# Substitution by substitution: a minibinder for HpaR

The target is HpaR, the homoprotocatechuate degradation operon regulator from Rhodobacterales.

Target sequence: MRLVSTQKSLPMALLKAREAVMERLRPVLSAHGVTEQQWRVLRVLEERGVLDSSTLAGASNLLPPSLTRIMKLMEGRGLISMSRDPQDGRRAQVRITPQGSALIQQAAPEAIAVADEIEAAVGAERLDALLVELDAVSRALGRRERG

Starting binder sequence: DEELKRAFFAMMARVDRRVRAARRRGKSRADLYRIIYNALYAFRQRHFPGTPAAEFNERVLPFYREYARQHPLGFVQRLLDVPFNFPLGRRR

A model of the two together, with the target as the first chain:
Amino acid sequence: MRLVSTQKSLPMALLKAREAVMERLRPVLSAHGVTEQQWRVLRVLEERGVLDSSTLAGASNLLPPSLTRIMKLMEGRGLISMSRDPQDGRRAQVRITPQGSALIQQAAPEAIAVADEIEAAVGAERLDALLVELDAVSRALGRRERG
Amino acid sequence: DEELKRAFFAMMARVDRRVRAARRRGKSRADLYRIIYNALYAFRQRHFPGTPAAEFNERVLPFYREYARQHPLGFVQRLLDVPFNFPLGRRR
């Protein structure tokens, strides 16, 4: 029995494309002192406001243990704050701080300029079609908020 | 309400002028986006303190659309569409 060639493997193709994109974005994030995972958490919170940790894990596409570790580091840096839900002490309510919001504000112009470079290299129509198909794949497999 | 719309329109007019001036000086695309994001962030902090970015965008999107309908923005509109249609750097 043979596995599909890595050149035709969906997981490998997605990994390859993701890394090509992240090679361009990672230097911007690094210059602002955040990892991609921390950046995703900040973006979700800035966009959506206060979330419980379960919702945040789904929205940021992080496994719960990974999110717990990341949130502890980010709170120590003052980028987010957490409070316990009095009704359910296992579910923290998470919010972005002014410092976290300012970090996004400082990095976003550069991140968007990278997005423009990617669009120019890939082609706007091709990129739009790809995003549609990736969303369709995610929905067919039962994943809407994990991108 | 009407006062908020007037403040938004005034901010948009300043952004339009500053973006056009920066482009004529050969500033980078990141520099053009910085003008836009700084203005929107300042407006949000002043008029919508504590409001999540998605909610802010929904609240001011009608103002942006009305302004764009009344004023020919040209290339500036394509840059401005990014934060209103794709908050925080997402495309489309």

Every structure and binding effect here is inferred by computation, not measured.

## What does A53S do?

A53S gives a predicted gain and becomes the reference, the design to beat. On the binder's third helix, A53 rests against target E46, and their backbones share a hydrogen bond. Serine keeps both contacts and adds a hydroxyl bond to the E46 backbone, which plausibly helps in this setting.

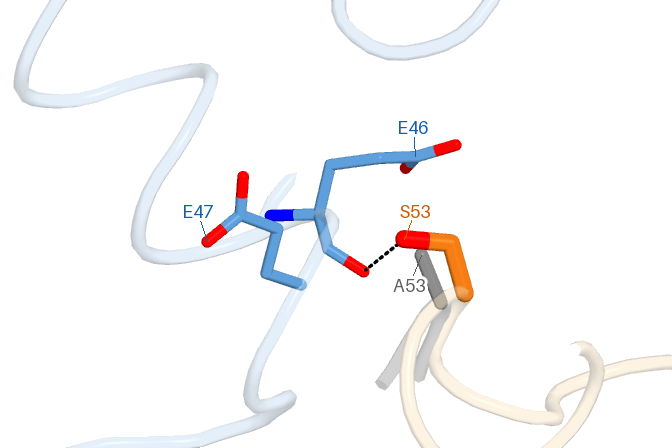
A53S beside target E46 and E47, with the old side chain gray, the new one orange and target residues blue. Dashes in these pictures mark polar contacts in a single prediction; the text counts only contacts that most of the models share.

## How does A13D+S53A+R91A fare?

This mutant ranks lower, so the reference stays. S53A removes the new hydrogen bond, and R91A deletes a salt bridge from the binder's tail to target E119. Position 13, on the first helix, has no lasting target contact either way. Any of the three could contribute.

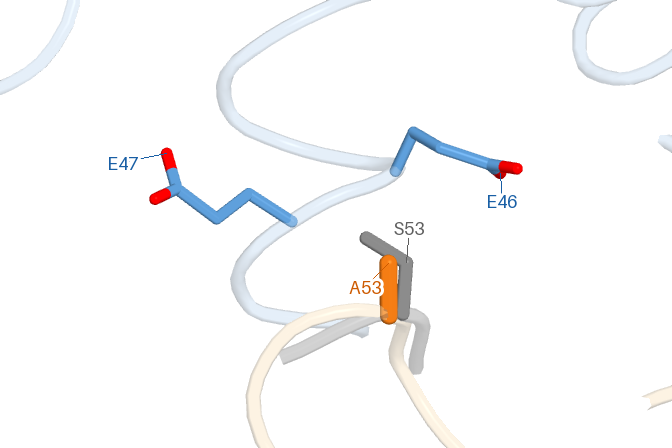
S53A next to target E46 and E47.

## What happens with R34E+A54E?

The pair brings a large predicted loss. In the reference, second-helix R34 lies against target P109 and forms a salt bridge with E110, while binder A54 bonds backbone to backbone with target E47. The mutant cannot be placed reliably, but repulsion is a reasonable guess, since both new glutamates would face target glutamates.

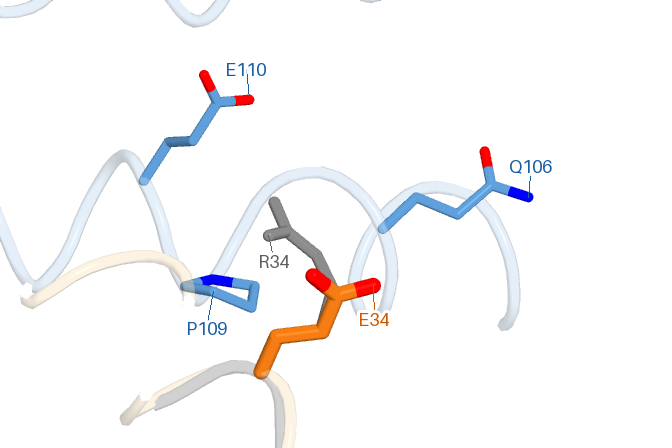
R34E with target Q106, P109 and E110.

## Where does A54S+R91M land?

A54S+R91M is expected to reduce affinity. Serine adds a hydrogen bond to the backbone of target E47, but uncharged methionine loses the bridge to target E119, and binder S53 stops packing against target E46. An extra hydrogen bond does not guarantee a better design.

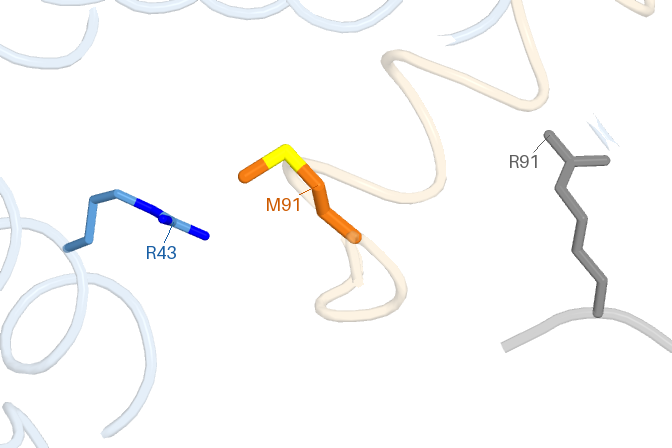
R91M with target R43, the old binder overlaid on the new pose.

## What about A30R+S53P+L88F?

This mutant ranks far lower and has no dependable modelled position. Binder A30 originally touches target E110, and L88 has no steady contact. Arginine may crowd the alanine's spot, or proline, lacking serine's hydroxyl and backbone NH, may disrupt bonding to target E46.

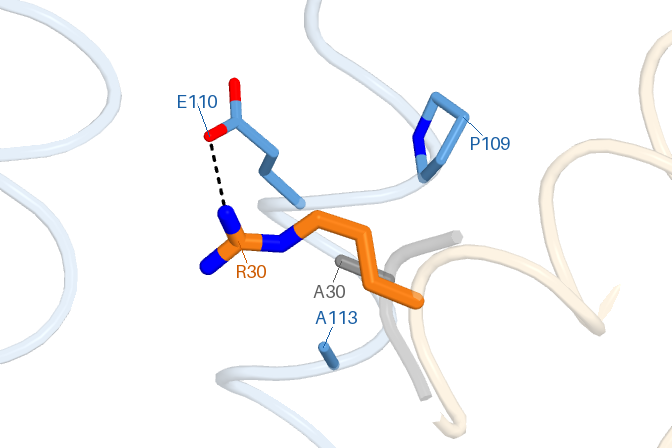
A30R with target P109, E110 and A113.

## How does A54G+R90Y compare?

A54G+R90Y is predicted to improve binding and becomes the reference. Glycine preserves the backbone bond to target E47, which needs no side chain. In the tail, tyrosine settles against target D128, whereas R90 has no stable partner. Either substitution could be responsible.

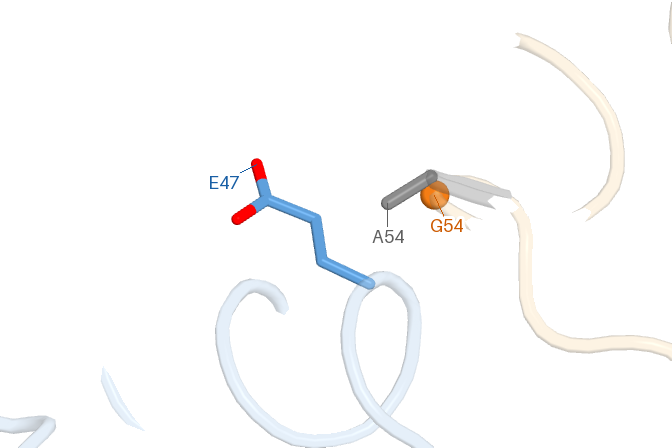
A54G beside target E47.

## What comes of M12L+Y64F?

The mutant ranks about level, and the reference is kept. These positions, on the binder's first and third helices, make no consistent target contact before or after. The binder shifts, so its R78 gains salt bridges to target D116 and E119, while its R29 and V82 lose packing against target A113 and I112, respectively. Those changes may offset each other.

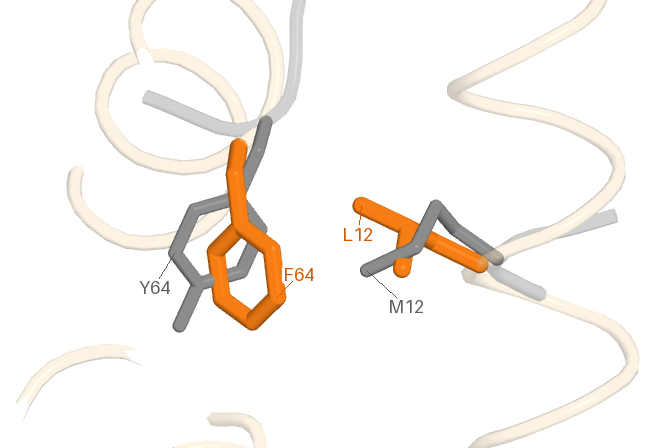
M12L+Y64F, with no target residue near enough to draw.

## What does R29E+Y33R+G89R do?

The trio is expected to reduce affinity sharply, and no trustworthy complex emerges. In the reference, second-helix R29 forms a salt bridge with target D116. Binder Y33 hydrogen-bonds to that aspartate and covers target P109, I112 and A113, while G89 in the tail has no steady partner. Reversing the charge beside D116 is a likely liability, though it is not tested alone.

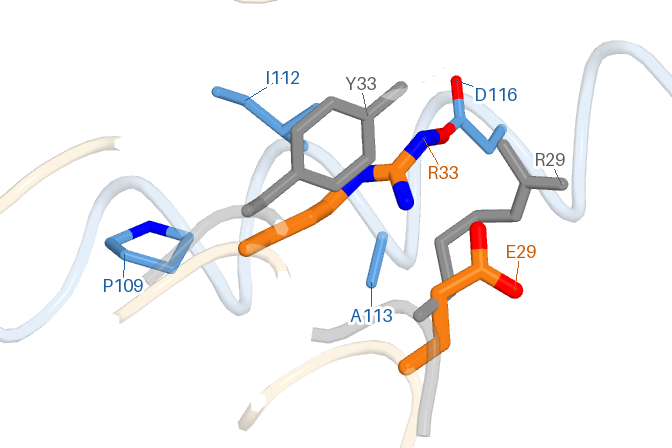
R29E and Y33R with target P109, I112, A113 and D116.

## How does Y33R+N38Y fare?

Y33R+N38Y gives a predicted loss. Arginine keeps much of tyrosine's packing and trades its hydrogen bond to target D116 for a salt bridge. Nearby position 38, previously unengaged, now touches target P109 and bonds to the Q105 backbone. However, binder Y37 and S53 lose their packing against target I112 and E46, which may outweigh those additions.

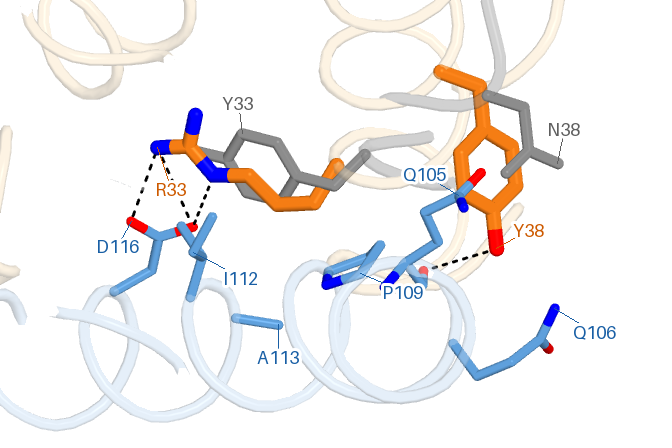
Y33R+N38Y with target Q105, P109, I112, A113 and D116.

## What happens with R29Y+R34V?

This pair is predicted to impair binding severely, leaving the binder's placement uncertain. Neither new side chain can reproduce the arginines' salt bridges to target D116 and E110. The result suggests that this acidic stretch favors long, positively charged partners.

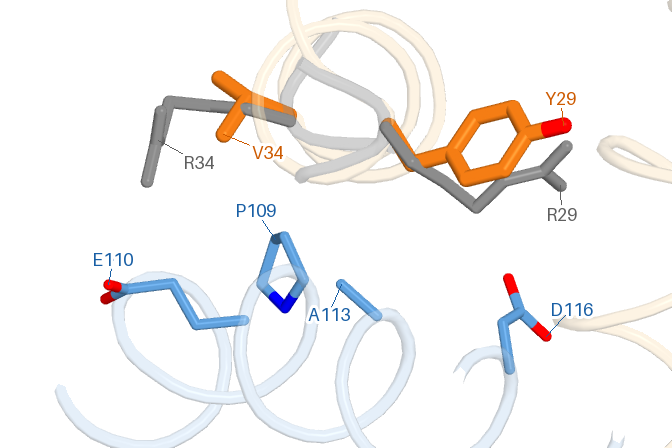
R29Y+R34V with target P109, E110, A113 and D116.

## Where does R34L+G54K land?

R34L+G54K ranks far lower. Leucine still touches target P109 but gives up the bridge to E110. Lysine retains the backbone bond to target E47 and leans against that residue, while binder R29 and S53 lose some packing. Hydrophobic contact alone may be insufficient at position 34, although the lysine could share the blame.

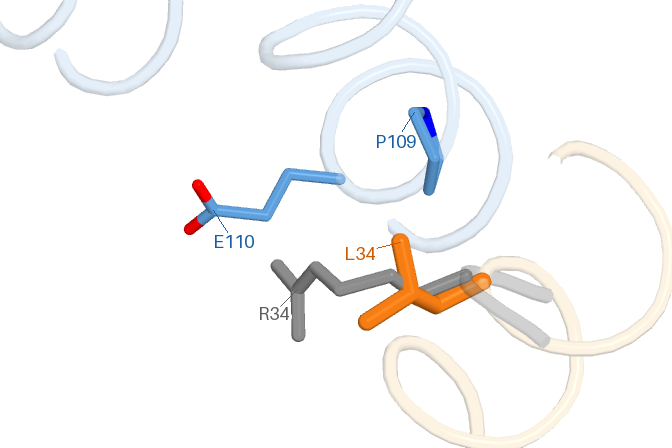
R34L beside target P109 and E110.

## What about E2R+R91Q?

Predicted binding is essentially unchanged, so neither substitution is kept. Binder position 2 stays out of the interface. In this reference, R91 only grazes target E119 and D128, and glutamine instead contacts target A115. With the earlier salt bridge already gone, there may be little to lose.

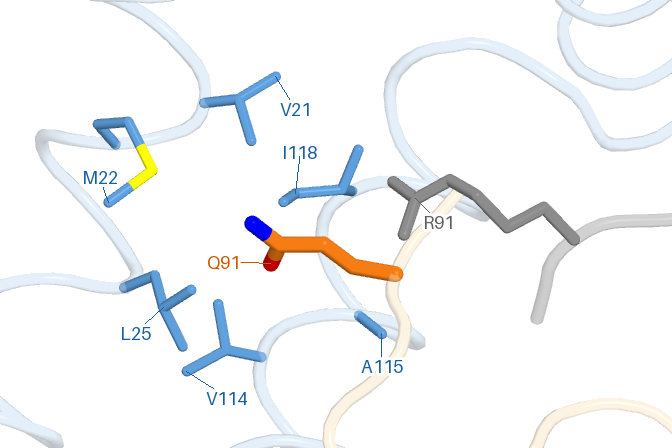
R91Q with target residues including V114, A115 and I118, the old binder overlaid on the new pose.

## How does L61Y+F63Y+P83F compare?

This mutant is expected to enhance affinity and becomes the reference. Third-helix positions 61 and 63 have no steady target contact before or after. On the fourth helix, phenylalanine reaches target I112, a hydrophobic contact that proline does not make.

The binder also shifts: its R78 gains a salt bridge to target D116, its R34 loses the one to E110, its Y37 leaves I112, and its Y41 switches hydrogen-bond partners from S101 to Q105. F83 is an appealing explanation, but its effect is not isolated.

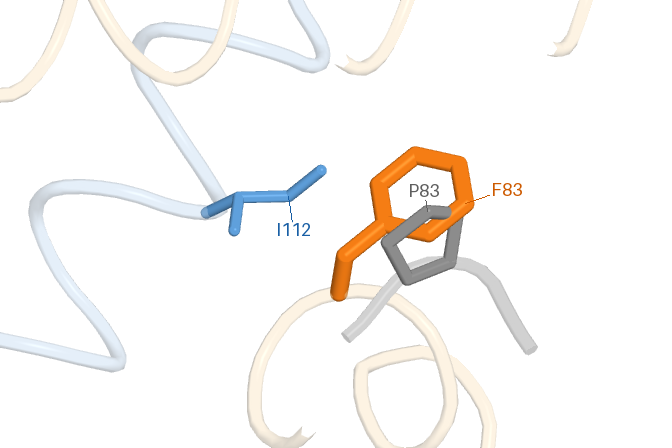
P83F beside target I112.

## What does S53A do here?

S53A leaves the ranking about the same, and serine stays. Alanine loses the hydroxyl bond to target E46 but keeps the backbone bond and packing. Both it and binder L88 now touch target E47, perhaps compensating. The hydroxyl's value seems to depend on the surrounding interface.

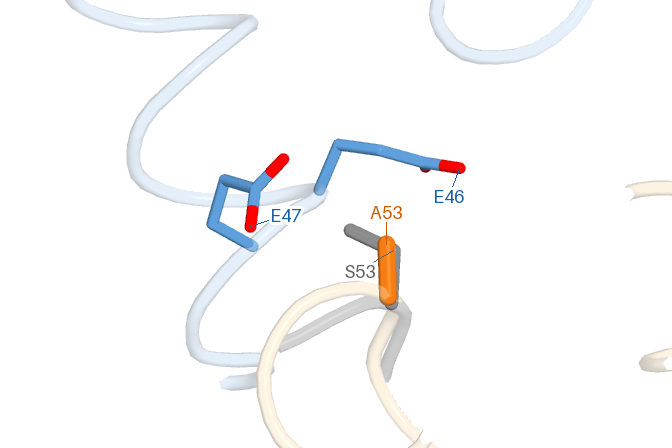
S53A with target E46 and E47.

## What comes of Q77K+P87Q?

The pair yields a predicted gain and is carried forward. Both positions lie on the binder's fourth helix. Position 77 has no persistent target contact, and position 87 merely goes from brushing target R43 to brushing E47. These contacts do not explain the gain.

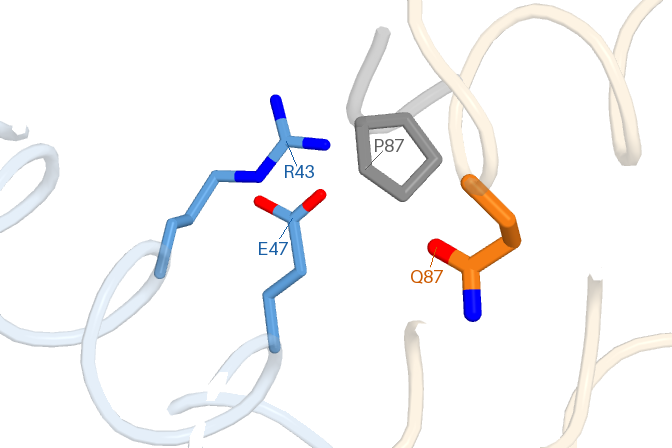
P87Q near target R43 and E47.

## How does Y33I+R34L fare?

A large predicted loss follows, and the reference stands. Both replacements still contact the target's helical surface around P109. But isoleucine loses tyrosine's hydrogen bond and packing with target D116, and leucine loses arginine's bonds to the target backbone at Q105 and Q106. Binder R29 also loses packing. This patch appears to need polar groups as well as hydrophobic cover.

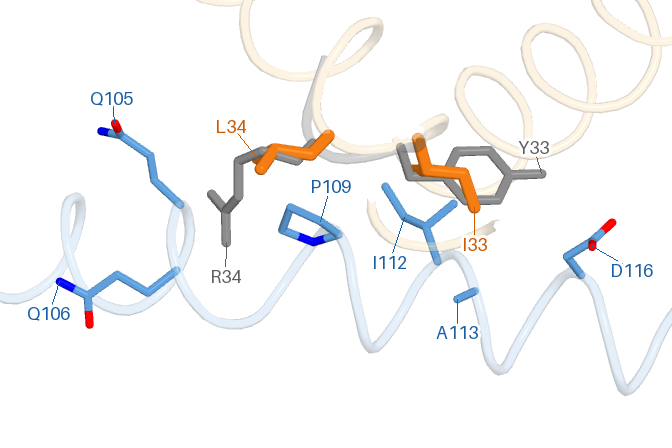
Y33I+R34L with target Q105, Q106, P109, I112, A113 and D116.

## The resulting design

The best design carries A53S+A54G+L61Y+F63Y+Q77K+P83F+P87Q+R90Y. It ranks far higher than the start, with a confidently predicted interface.

Final binder sequence: DEELKRAFFAMMARVDRRVRAARRRGKSRADLYRIIYNALYAFRQRHFPGTPSGEFNERVYPYYREYARQHPLGFVKRLLDVFFNFQLGYRR

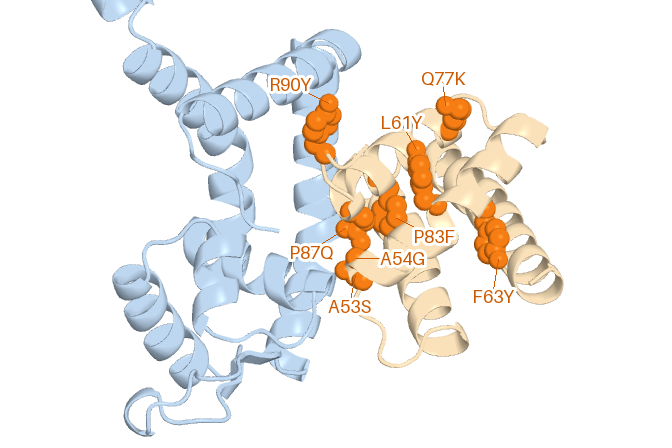
The final complex, with the target pale blue, the binder pale orange and substituted side chains as orange spheres.

## What HpaR wants from a binder

The predictions favor a second helix that combines packing with polar bonds along target Q105 to D116. That means arginine at binder position 29 to pair with D116, tyrosine at 33 to cover the hydrophobic patch and bond to D116, and arginine at 34 to reach E110 or the nearby target backbone. Every mutant altering these positions ranks lower, though each carries multiple substitutions. Binder Y37 and Y41 extend this surface, while F83 and F86 cover target I112 and binder R78 gives D116 another positive partner.

At target E46 and E47, the models favor backbone hydrogen bonds from small residues: serine or alanine at binder position 53, and glycine at 54 in the best design. Binder R44 and R91 add salt bridges to those glutamates.

The predictions argue against placing acidic side chains opposite the target's acidic ones, against purely hydrophobic replacements at binder positions 33 and 34, and, more tentatively, against proline at 53 or long side chains at 54.